The target is the Gfo/Idh/MocA-like oxidoreductase C-terminal domain-containing protein from Bacilli.

Target sequence: MGHAILGYNKAGEVIANAHFSMGNYNAGILYSLLDSQKFNAGVSGSGDSSVFTIQQIEKALAAYKVFINNEEPLIEGDYLNPDQTQILKFIKNCLATAQKEGSVKVLFA

Starting nanobody, numbered sequentially along its chain: QLQLVESGGGLVQAGGSMRLSCAASRNSRIYVTGWHRQAPGKQRELVAKILGSAPYLADSVKGRFTISRDNTKNTVYLQMNSLKVEDTAVYYCAAFFSDEDETYWGQGTQVTVSS

Here is the predicted structure of the unmutated complex.
């Protein structure tokens, strides 16, 4: 079916989401960035969740910026494809929540 | 201490194929690995990079090169097909490790494509 990766605040509200079709390599980016390969069941997430710290999300953002920065400083919205855009937005929303609440929960479905 | 070891370079005829390997000396959880090349008299340029299973290839090599990762060996491969004389360069492996907020470079391997 594909990957649905959802971020939650402590109140249980979805504050970030990213969706990928089955076989889309870009889903693997989020699993790598969050050191969560164990939650990747192949065609979908495992259905498990984990709680991430501010530092873990900051490290994910730094690595992703290095990956998408081919020749120029990262400029938001500049020539990112839809998958790259949703990954960046996902990480930034998770970071904002973690900064407010101390952590963020991510479900890999 | 982290080290990157490139292997696989050498001399090849135009139209031929070659595979470069980049092995990391230790496991790391989150890293972006890629290949850059520098031809004589030119600036170093990005060839390819990979994060997880997601590749990026520079326009100049799309359709001819592929990049892949074998996590069981901590090794990234650059498969180079349909090689051109213009691909002649020293190829450098580079890896960014977010735990250390550092980019590490290999020593480089010469690839020479003869006509």
């Amino acid at each position: 079916m594909g990957h649905a990766i959802l971020g939650y605040n402590k109140a249980g509200e979805v504050i970030a989401n990213a969706h990928f079709s089955m076989g889309n390599y870009n889903a693997g980016i989020l699993y790598s960035l969050l050191d969560s390969q164990k939650f990747n069941a192949g065609v979908s997430g495992s259905g498990d969740s984990s709680v991430f710290t501010i530092q873990q999300i900051e490290k994910a953002l730094a690595a992703y910026k290095v990956f998408i920065n081919n020749e120029e400083p990262l400029i938001e919205g500049d020539y990112l494809n839809p998958d790259q855009t949703q990954i960046l937005k996902f990480i930034k929303n998770c970071l904002a929540t973690a900064q407010k609440e101390g952590s963020v929960k991510v479900l890999f479905a | 201490q982290l080290q990157l070891v490139e292997s696989g370079g050498g001399l090849v005829q135009a139209g031929g194929s070659m595979r470069l390997s980049c092995a990391a000396s230790r496991n790391s959880r989150i890293y972006v690995t890629g290949w850059h090349r520098q031809a004589p008299g030119k600036q170093r340029e990005l060839v390819a990079k990979i994060l997880g299973s997601a590749p990026y290839l520079a326009d100049s090599v799309k359709g001819r090169f592929t990049i892949s990762r074998d996590n069981t060996k901590n090794t990234v491969y650059l498969q180079m097909n349909s090689l051109k004389v213009e691909d002649t360069a020293v190829y450098y492996c580079a890896a960014f490790f977010s735990d250390e907020d550092e980019t590490y470079w290999g020593q480089g391997t010469q690839v020479t494509v003869s006509s």

All structures and outcomes here are computed predictions, not measurements.

## Mutant 1: A54V+D101Y

The binder's A54, in CDR2, rests against target I29, while D101 in CDR3 has no lasting contact. Is A54V+D101Y affinity-enhancing, affinity-reducing or affinity-neutral?

Prediction: Affinity-enhancing. This mutant becomes the current lead.

V54 reaches target Y25 and F67 as well as I29. Y101 lies against target K59 and A62 and hydrogen-bonds to the K59 backbone, while binder H36 gains a hydrogen bond to target E71. Both swaps plausibly bury more nonpolar surface, though neither can be credited alone.

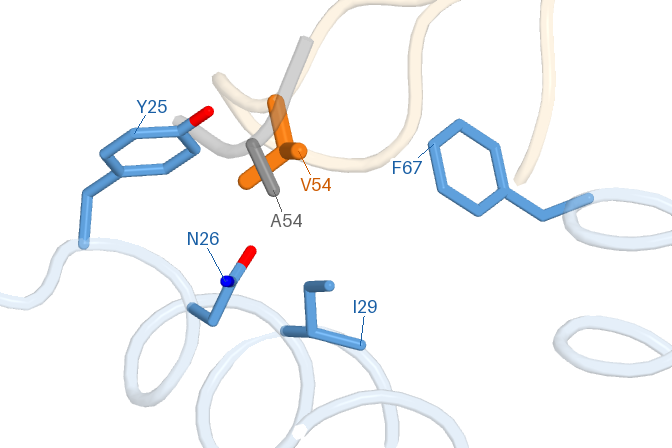
A54V beside target Y25, I29 and F67, with the old side chain gray, the new one orange and target residues blue. Only one of the repeated predictions is pictured each time, with dashes for its possible hydrogen bonds; a bond that most other predictions lack is treated as absent in the text.

## Mutant 2: R29I+P55I

Binder R29, in CDR1, forms a salt bridge with target D35, and P55 in CDR2 grazes target F67. What would you expect from R29I+P55I?

Prediction: Expect weaker binding, likely. The current lead stands.

Binder I29 finds no regular partner, and I55 only brushes target Y25. A few contacts appear elsewhere, but binder K49 loses hydrogen bonds to the backbone of target V66 and N69. The cost may come from the missing charge pair or from losing proline's restraint on the loop.

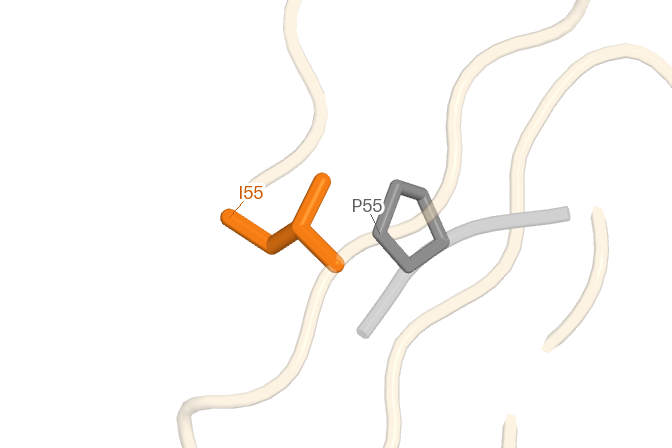
P55I, with no target residue close enough to be drawn.

## Mutant 3: I50V+S98G

Binder I50, in CDR2, skims target F67, and S98 in CDR3 sits against target K59. Suppose I50V+S98G were present. Would this be a poorer binder?

Prediction: No, about as good as before. Neither swap is kept.

V50 still skims F67, and G98 retains only a light touch on K59. Binder K49 loses backbone hydrogen bonds, while binder Y31, L51 and V54 add packing. These changes may offset one another, and neither trimmed side chain seems essential.

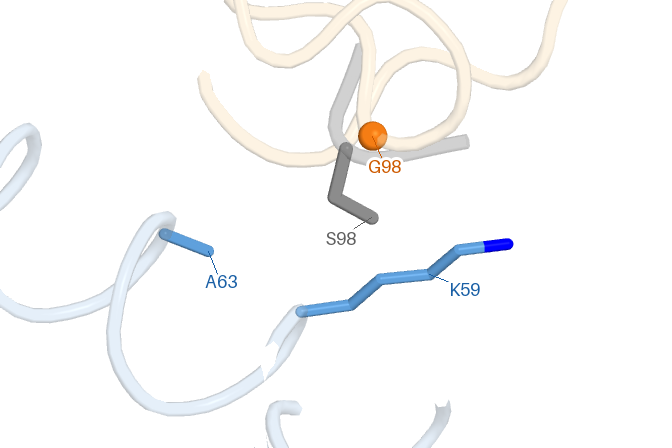
S98G near target K59 and A63.

## Mutant 4: L51I+Y101Q

Binder L51, in CDR2, nestles against target L33 and F67. Binder Y101 covers target K59 and A62 and hydrogen-bonds to the K59 backbone. Which direction does binding move with L51I+Y101Q?

Prediction: Sharply downward, so the current lead stays.

The binder can no longer be placed reliably, leaving its new contacts unknown. Isoleucine branches closer to the backbone than leucine and may fit this hydrophobic patch poorly, while glutamine lacks tyrosine's broad ring. Either could be responsible.

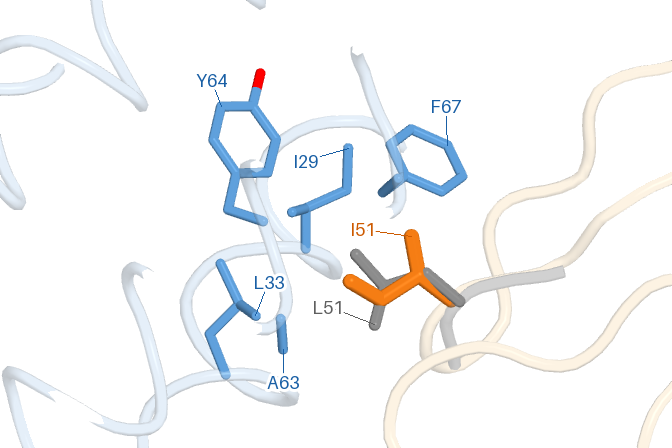
L51I among target I29, L33, A63, Y64 and F67.

## Mutant 5: L51I+F96E

Binder F96, in CDR3, lies across A62, A63 and V66 on a target helix, and binder L51 meets target L33 and F67. Assuming L51I+F96E were built, would it beat the current lead?

Prediction: Probably not; it would fall far short.

No dependable bound arrangement emerges. Glutamate would put a charge against nonpolar side chains that cannot compensate for the water it must shed. That is a plausible penalty, but the accompanying L51I clouds the blame.

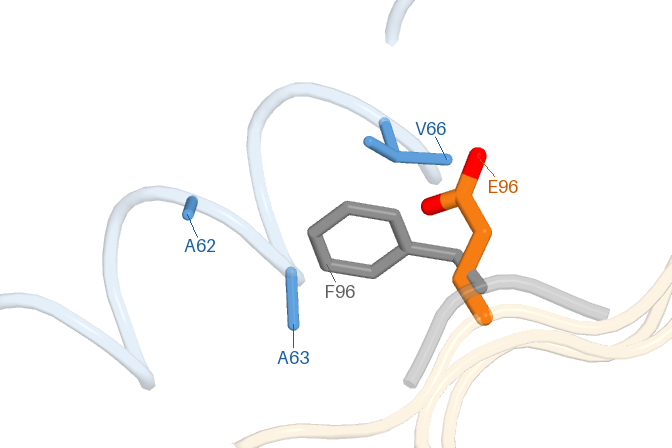
F96E laid onto the earlier design's pose, beside target A62, A63 and V66.

## Mutant 6: R29Y+F96I

Binder R29 pairs with the charge of target D35, and binder F96 covers target A62, A63 and V66. If your budget allows only mutants that improve binding, does R29Y+F96I qualify?

Prediction: It doesn't; binding goes down steeply.

Where the binder sits becomes uncertain. Mutant 2 also lost the salt bridge and suffered less, which hints that position 96 needs an aromatic ring rather than just any hydrophobic group. Tyrosine at binder position 29 could also carry its own cost.

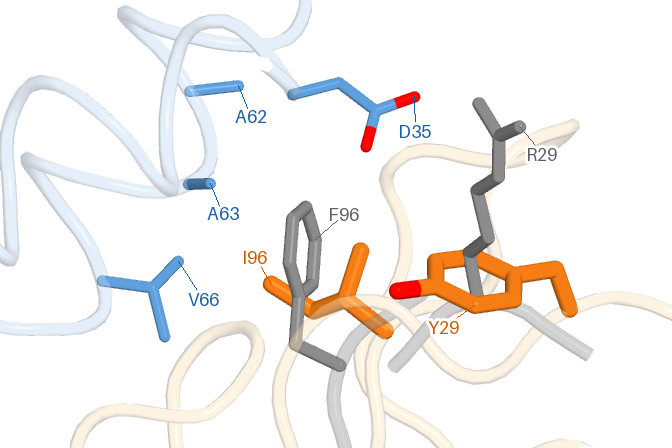
F96I and R29Y with target D35, A62, A63 and V66.

## Mutant 7: I50F+L51F

In the binder's CDR2, I50 only grazes target F67, whereas L51 presses on both F67 and L33. How would you categorise I50F+L51F: affinity-enhancing, affinity-reducing or affinity-neutral?

Prediction: Strongly affinity-reducing. The current lead is unchanged.

The modelled complex is too uncertain for contacts to be read. Both swaps preserve hydrophobic character, so shape is the likelier problem: neighbouring rigid rings may crowd the interface or distort the loop.

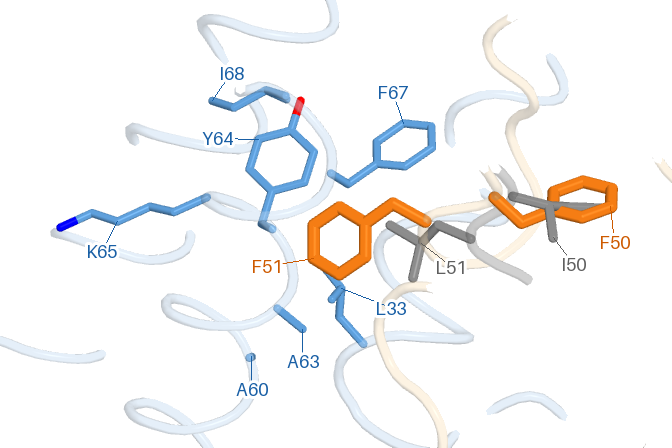
L51F and I50F overlaid on the earlier design's pose, near target L33, A63, Y64 and F67.

## Mutant 8: V54P+Y101D

Binder V54 touches target Y25, I29 and F67. Binder Y101 leans on target K59 and A62, with a hydrogen bond to the K59 backbone. What would you expect if V54P+Y101D were tested?

Prediction: Expect much weaker binding, probably.

The mutant has no convincing position on the target. It alters both sites changed in mutant 1: aspartate removes the ring at 101, and proline may bend CDR2 away from its hydrophobic partners.

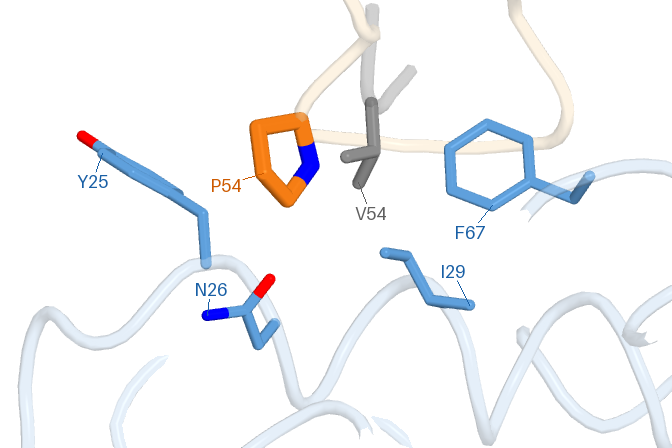
V54P beside target Y25, N26, I29 and F67.

## Mutant 9: L51W+V54W

Binder L51 and V54 share target F67, with L51 also meeting L33 and V54 meeting Y25 and I29. Would L51W+V54W make this a poorer binder?

Prediction: Yes, a far poorer one.

No trustworthy docking remains to inspect. A modest enlargement at 54 was part of an earlier gain, but two tryptophans probably exceed the room available against the target's helices.

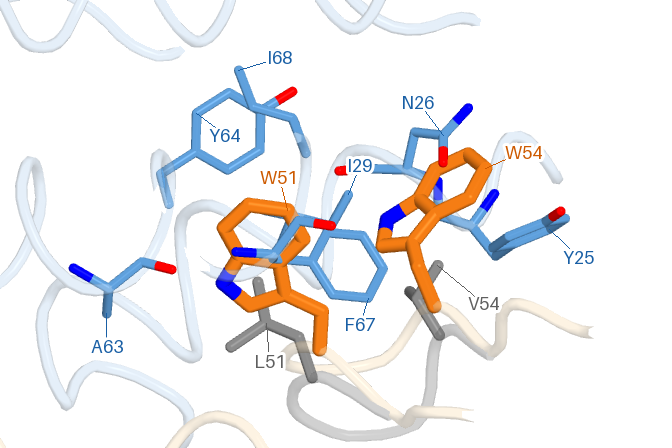
L51W and V54W laid onto the earlier design's pose, near target Y25, I29, Y64 and F67.

## Mutant 10: I30V+F96Y

In the current lead, I30 of CDR1 has no persistent target contact, and F96 spans target A62, A63 and V66. Which way does binding move with I30V+F96Y?

Prediction: Upward. Both swaps join the current lead.

Y96 keeps the same partners, and V30 remains out of contact. Binder Y31 gains packing and a backbone hydrogen bond with target L33, and binder L51 reaches target I29, while binder V32, K49 and S98 give up some contact. Tyrosine preserves the ring that glutamate and isoleucine lacked, but the gain could equally reflect CDR1 settling differently around valine.

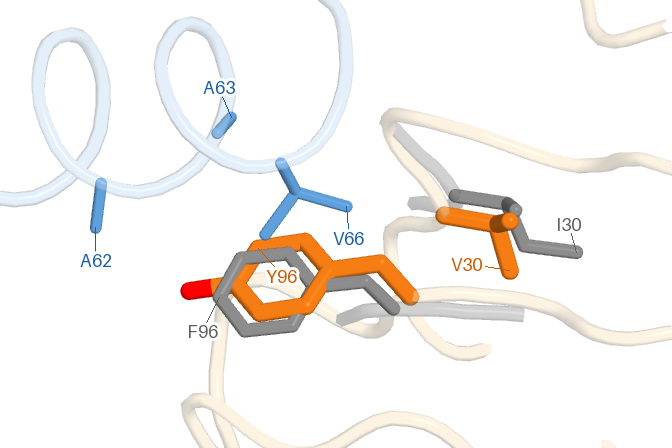
F96Y and I30V with target A62, A63 and V66.

## Mutant 11: Y56G+Y101F

Binder Y56, in CDR2, rests on target F67, and binder Y101 on target K59 and A62. If Y56G+Y101F were built, would it outdo the current lead?

Prediction: Probably not; it would fall short.

F101 keeps both partners, but G56 loses hold of the target. The binder shifts, and its Y31 parts from target L33 and A63. Because the ring at 101 survives, suspicion falls more on glycine, which removes packing and may loosen CDR2.

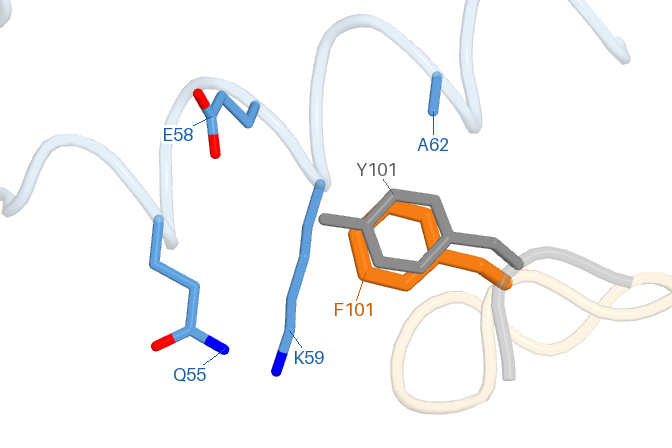
Y101F beside target Q55, E58, K59 and A62.

## Mutant 12: Y31P+S53D

Binder Y31, in CDR1, contacts target L33 and A63 and hydrogen-bonds to the L33 backbone. S53 in CDR2 has no regular partner. Does Y31P+S53D qualify for a budget reserved for improved binding?

Prediction: It qualifies; binding goes up. This is now the current lead.

P31 keeps only the A63 contact, D53 lightly brushes target S32 and Q37, and binder K49 loses its hydrogen bond to the target N69 backbone. The contacts do not explain the gain, although proline might stiffen CDR1 in a useful shape.

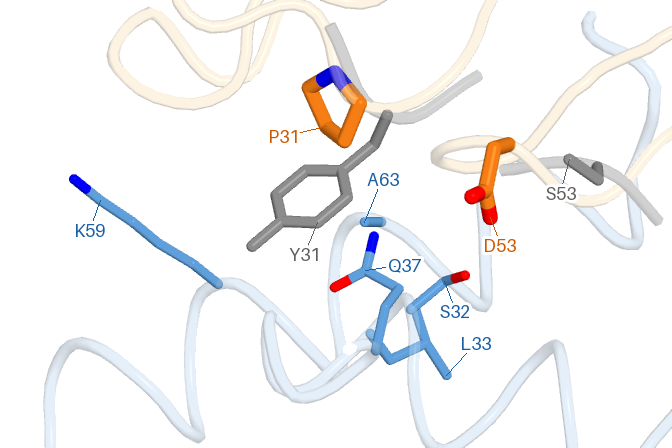
Y31P and S53D with target S32, L33, Q37 and A63.

## Mutant 13: D53L+Y101D

Binder D53 just reaches target S32 and Q37, while binder Y101 lies along target K59 and A62. Is D53L+Y101D affinity-enhancing, affinity-reducing or affinity-neutral?

Prediction: Affinity-reducing. The current lead holds.

L53 merely grazes S32, D101 merely grazes A62, and binder Y96 loses its own contact with A62. Aspartate might look like a natural partner for target K59, yet no salt bridge appears from 101. A ring against the lysine's hydrocarbon stem seems to suit this spot better, though D53L may share the blame.

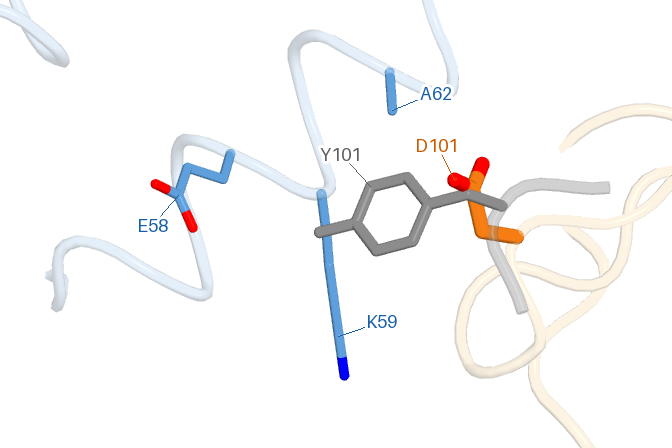
Y101D near target E58, K59 and A62.

## Mutant 14: T33M+G52R

Binder T33, in CDR1, makes no lasting target contact, and G52 in CDR2 skims target S32. What should you expect from T33M+G52R?

Prediction: Much weaker binding, most likely.

M33 stays out of contact. R52 presses on target S32 and D35, hydrogen-bonding to the S32 backbone and forming a salt bridge with D35, and binder R44 and K49 gain polar contacts too. However, binder Y96 loses target A62 and A63, and binder Y101 loses target K59. The lost CDR3 packing apparently outweighs the additions.

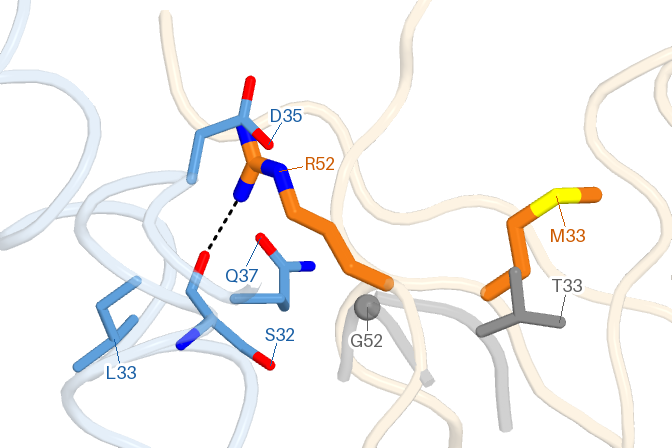
G52R and T33M with target S32, L33, D35 and Q37.

## Mutant 15: G52R+E100Y

Binder E100, in CDR3, has no stable target partner, and binder G52 lies just within reach of target S32. Suppose the current lead carried G52R+E100Y. Would it bind more poorly?

Prediction: Yes, far more poorly.

Y100 finds no partner either. R52 lies against S32 and hydrogen-bonds to its backbone, and binder D53, Y56 and S98 add contacts. Yet Y96 and Y101 lose the same packing as in mutant 14, which points toward the shared arginine.

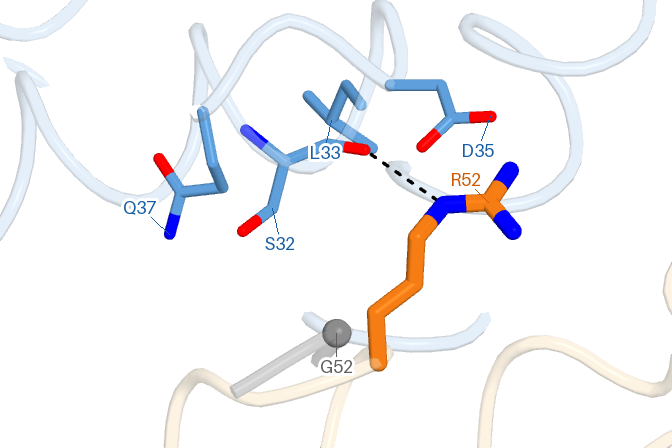
G52R beside target S32, L33, D35 and Q37.

## Mutant 16: S28D+G52R

Binder S28, in CDR1, does not consistently touch the target, and binder G52 only brushes target S32. In which direction does S28D+G52R move binding?

Prediction: Far downward. Neither swap is kept.

D28 gains no contact, while R52 engages target S32 and forms the D35 salt bridge. The binder changes position, its V54 leaving target G28 and its Y96 leaving target A62 and A63. G52R is never tested alone, but large losses with three different companions suggest that its bulk levers the binder out of place.

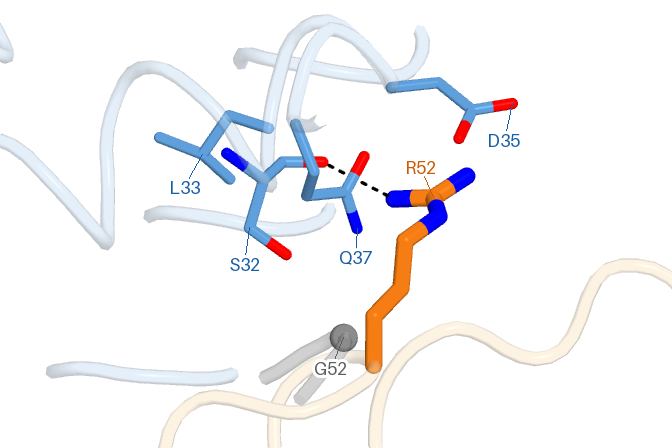
G52R with target S32, L33, D35 and Q37 nearby.

## What the target wants

The best design is mutant 12, which carries I30V+Y31P+S53D+A54V+F96Y+D101Y relative to the start. It is predicted to bind far better than the starting nanobody, and its interface is modelled with confidence.

Final sequence: QLQLVESGGGLVQAGGSMRLSCAASRNSRVPVTGWHRQAPGKQRELVAKILGDVPYLADSVKGRFTISRDNTKNTVYLQMNSLKVEDTAVYYCAAYFSDEYETYWGQGTQVTVSS

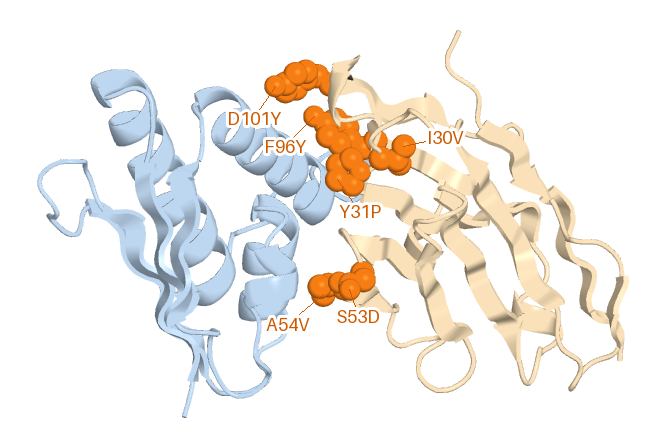
The whole final complex, with the target pale blue, the binder pale orange and side chains that differ from the start as orange spheres.

The predictions favor close nonpolar packing against the target's helices. In CDR2, that means moderately sized aliphatic side chains: L51 against target I29, S32, L33 and F67, and V54 against target Y25, G28 and I29. In CDR3, it means aromatic rings: Y96 over target A62, A63 and V66, and Y101 along target K59 and A62.

Around this core, binder P31 and V32 meet target A63, binder K49 hydrogen-bonds to target N70 and the F67 backbone, and binder D99 forms a salt bridge with target K59. Of these, V32, K49 and D99 are never varied, so their importance is untested.

Since all swaps come in pairs, lessons about single positions remain inferences. The predictions favor keeping glycine at binder position 52 and leucine at 51. They argue against bulky rings at 51 and 54, proline at 54, and giving up the rings at 96 and 101, whose packing appears to be worth more than extra salt bridges elsewhere.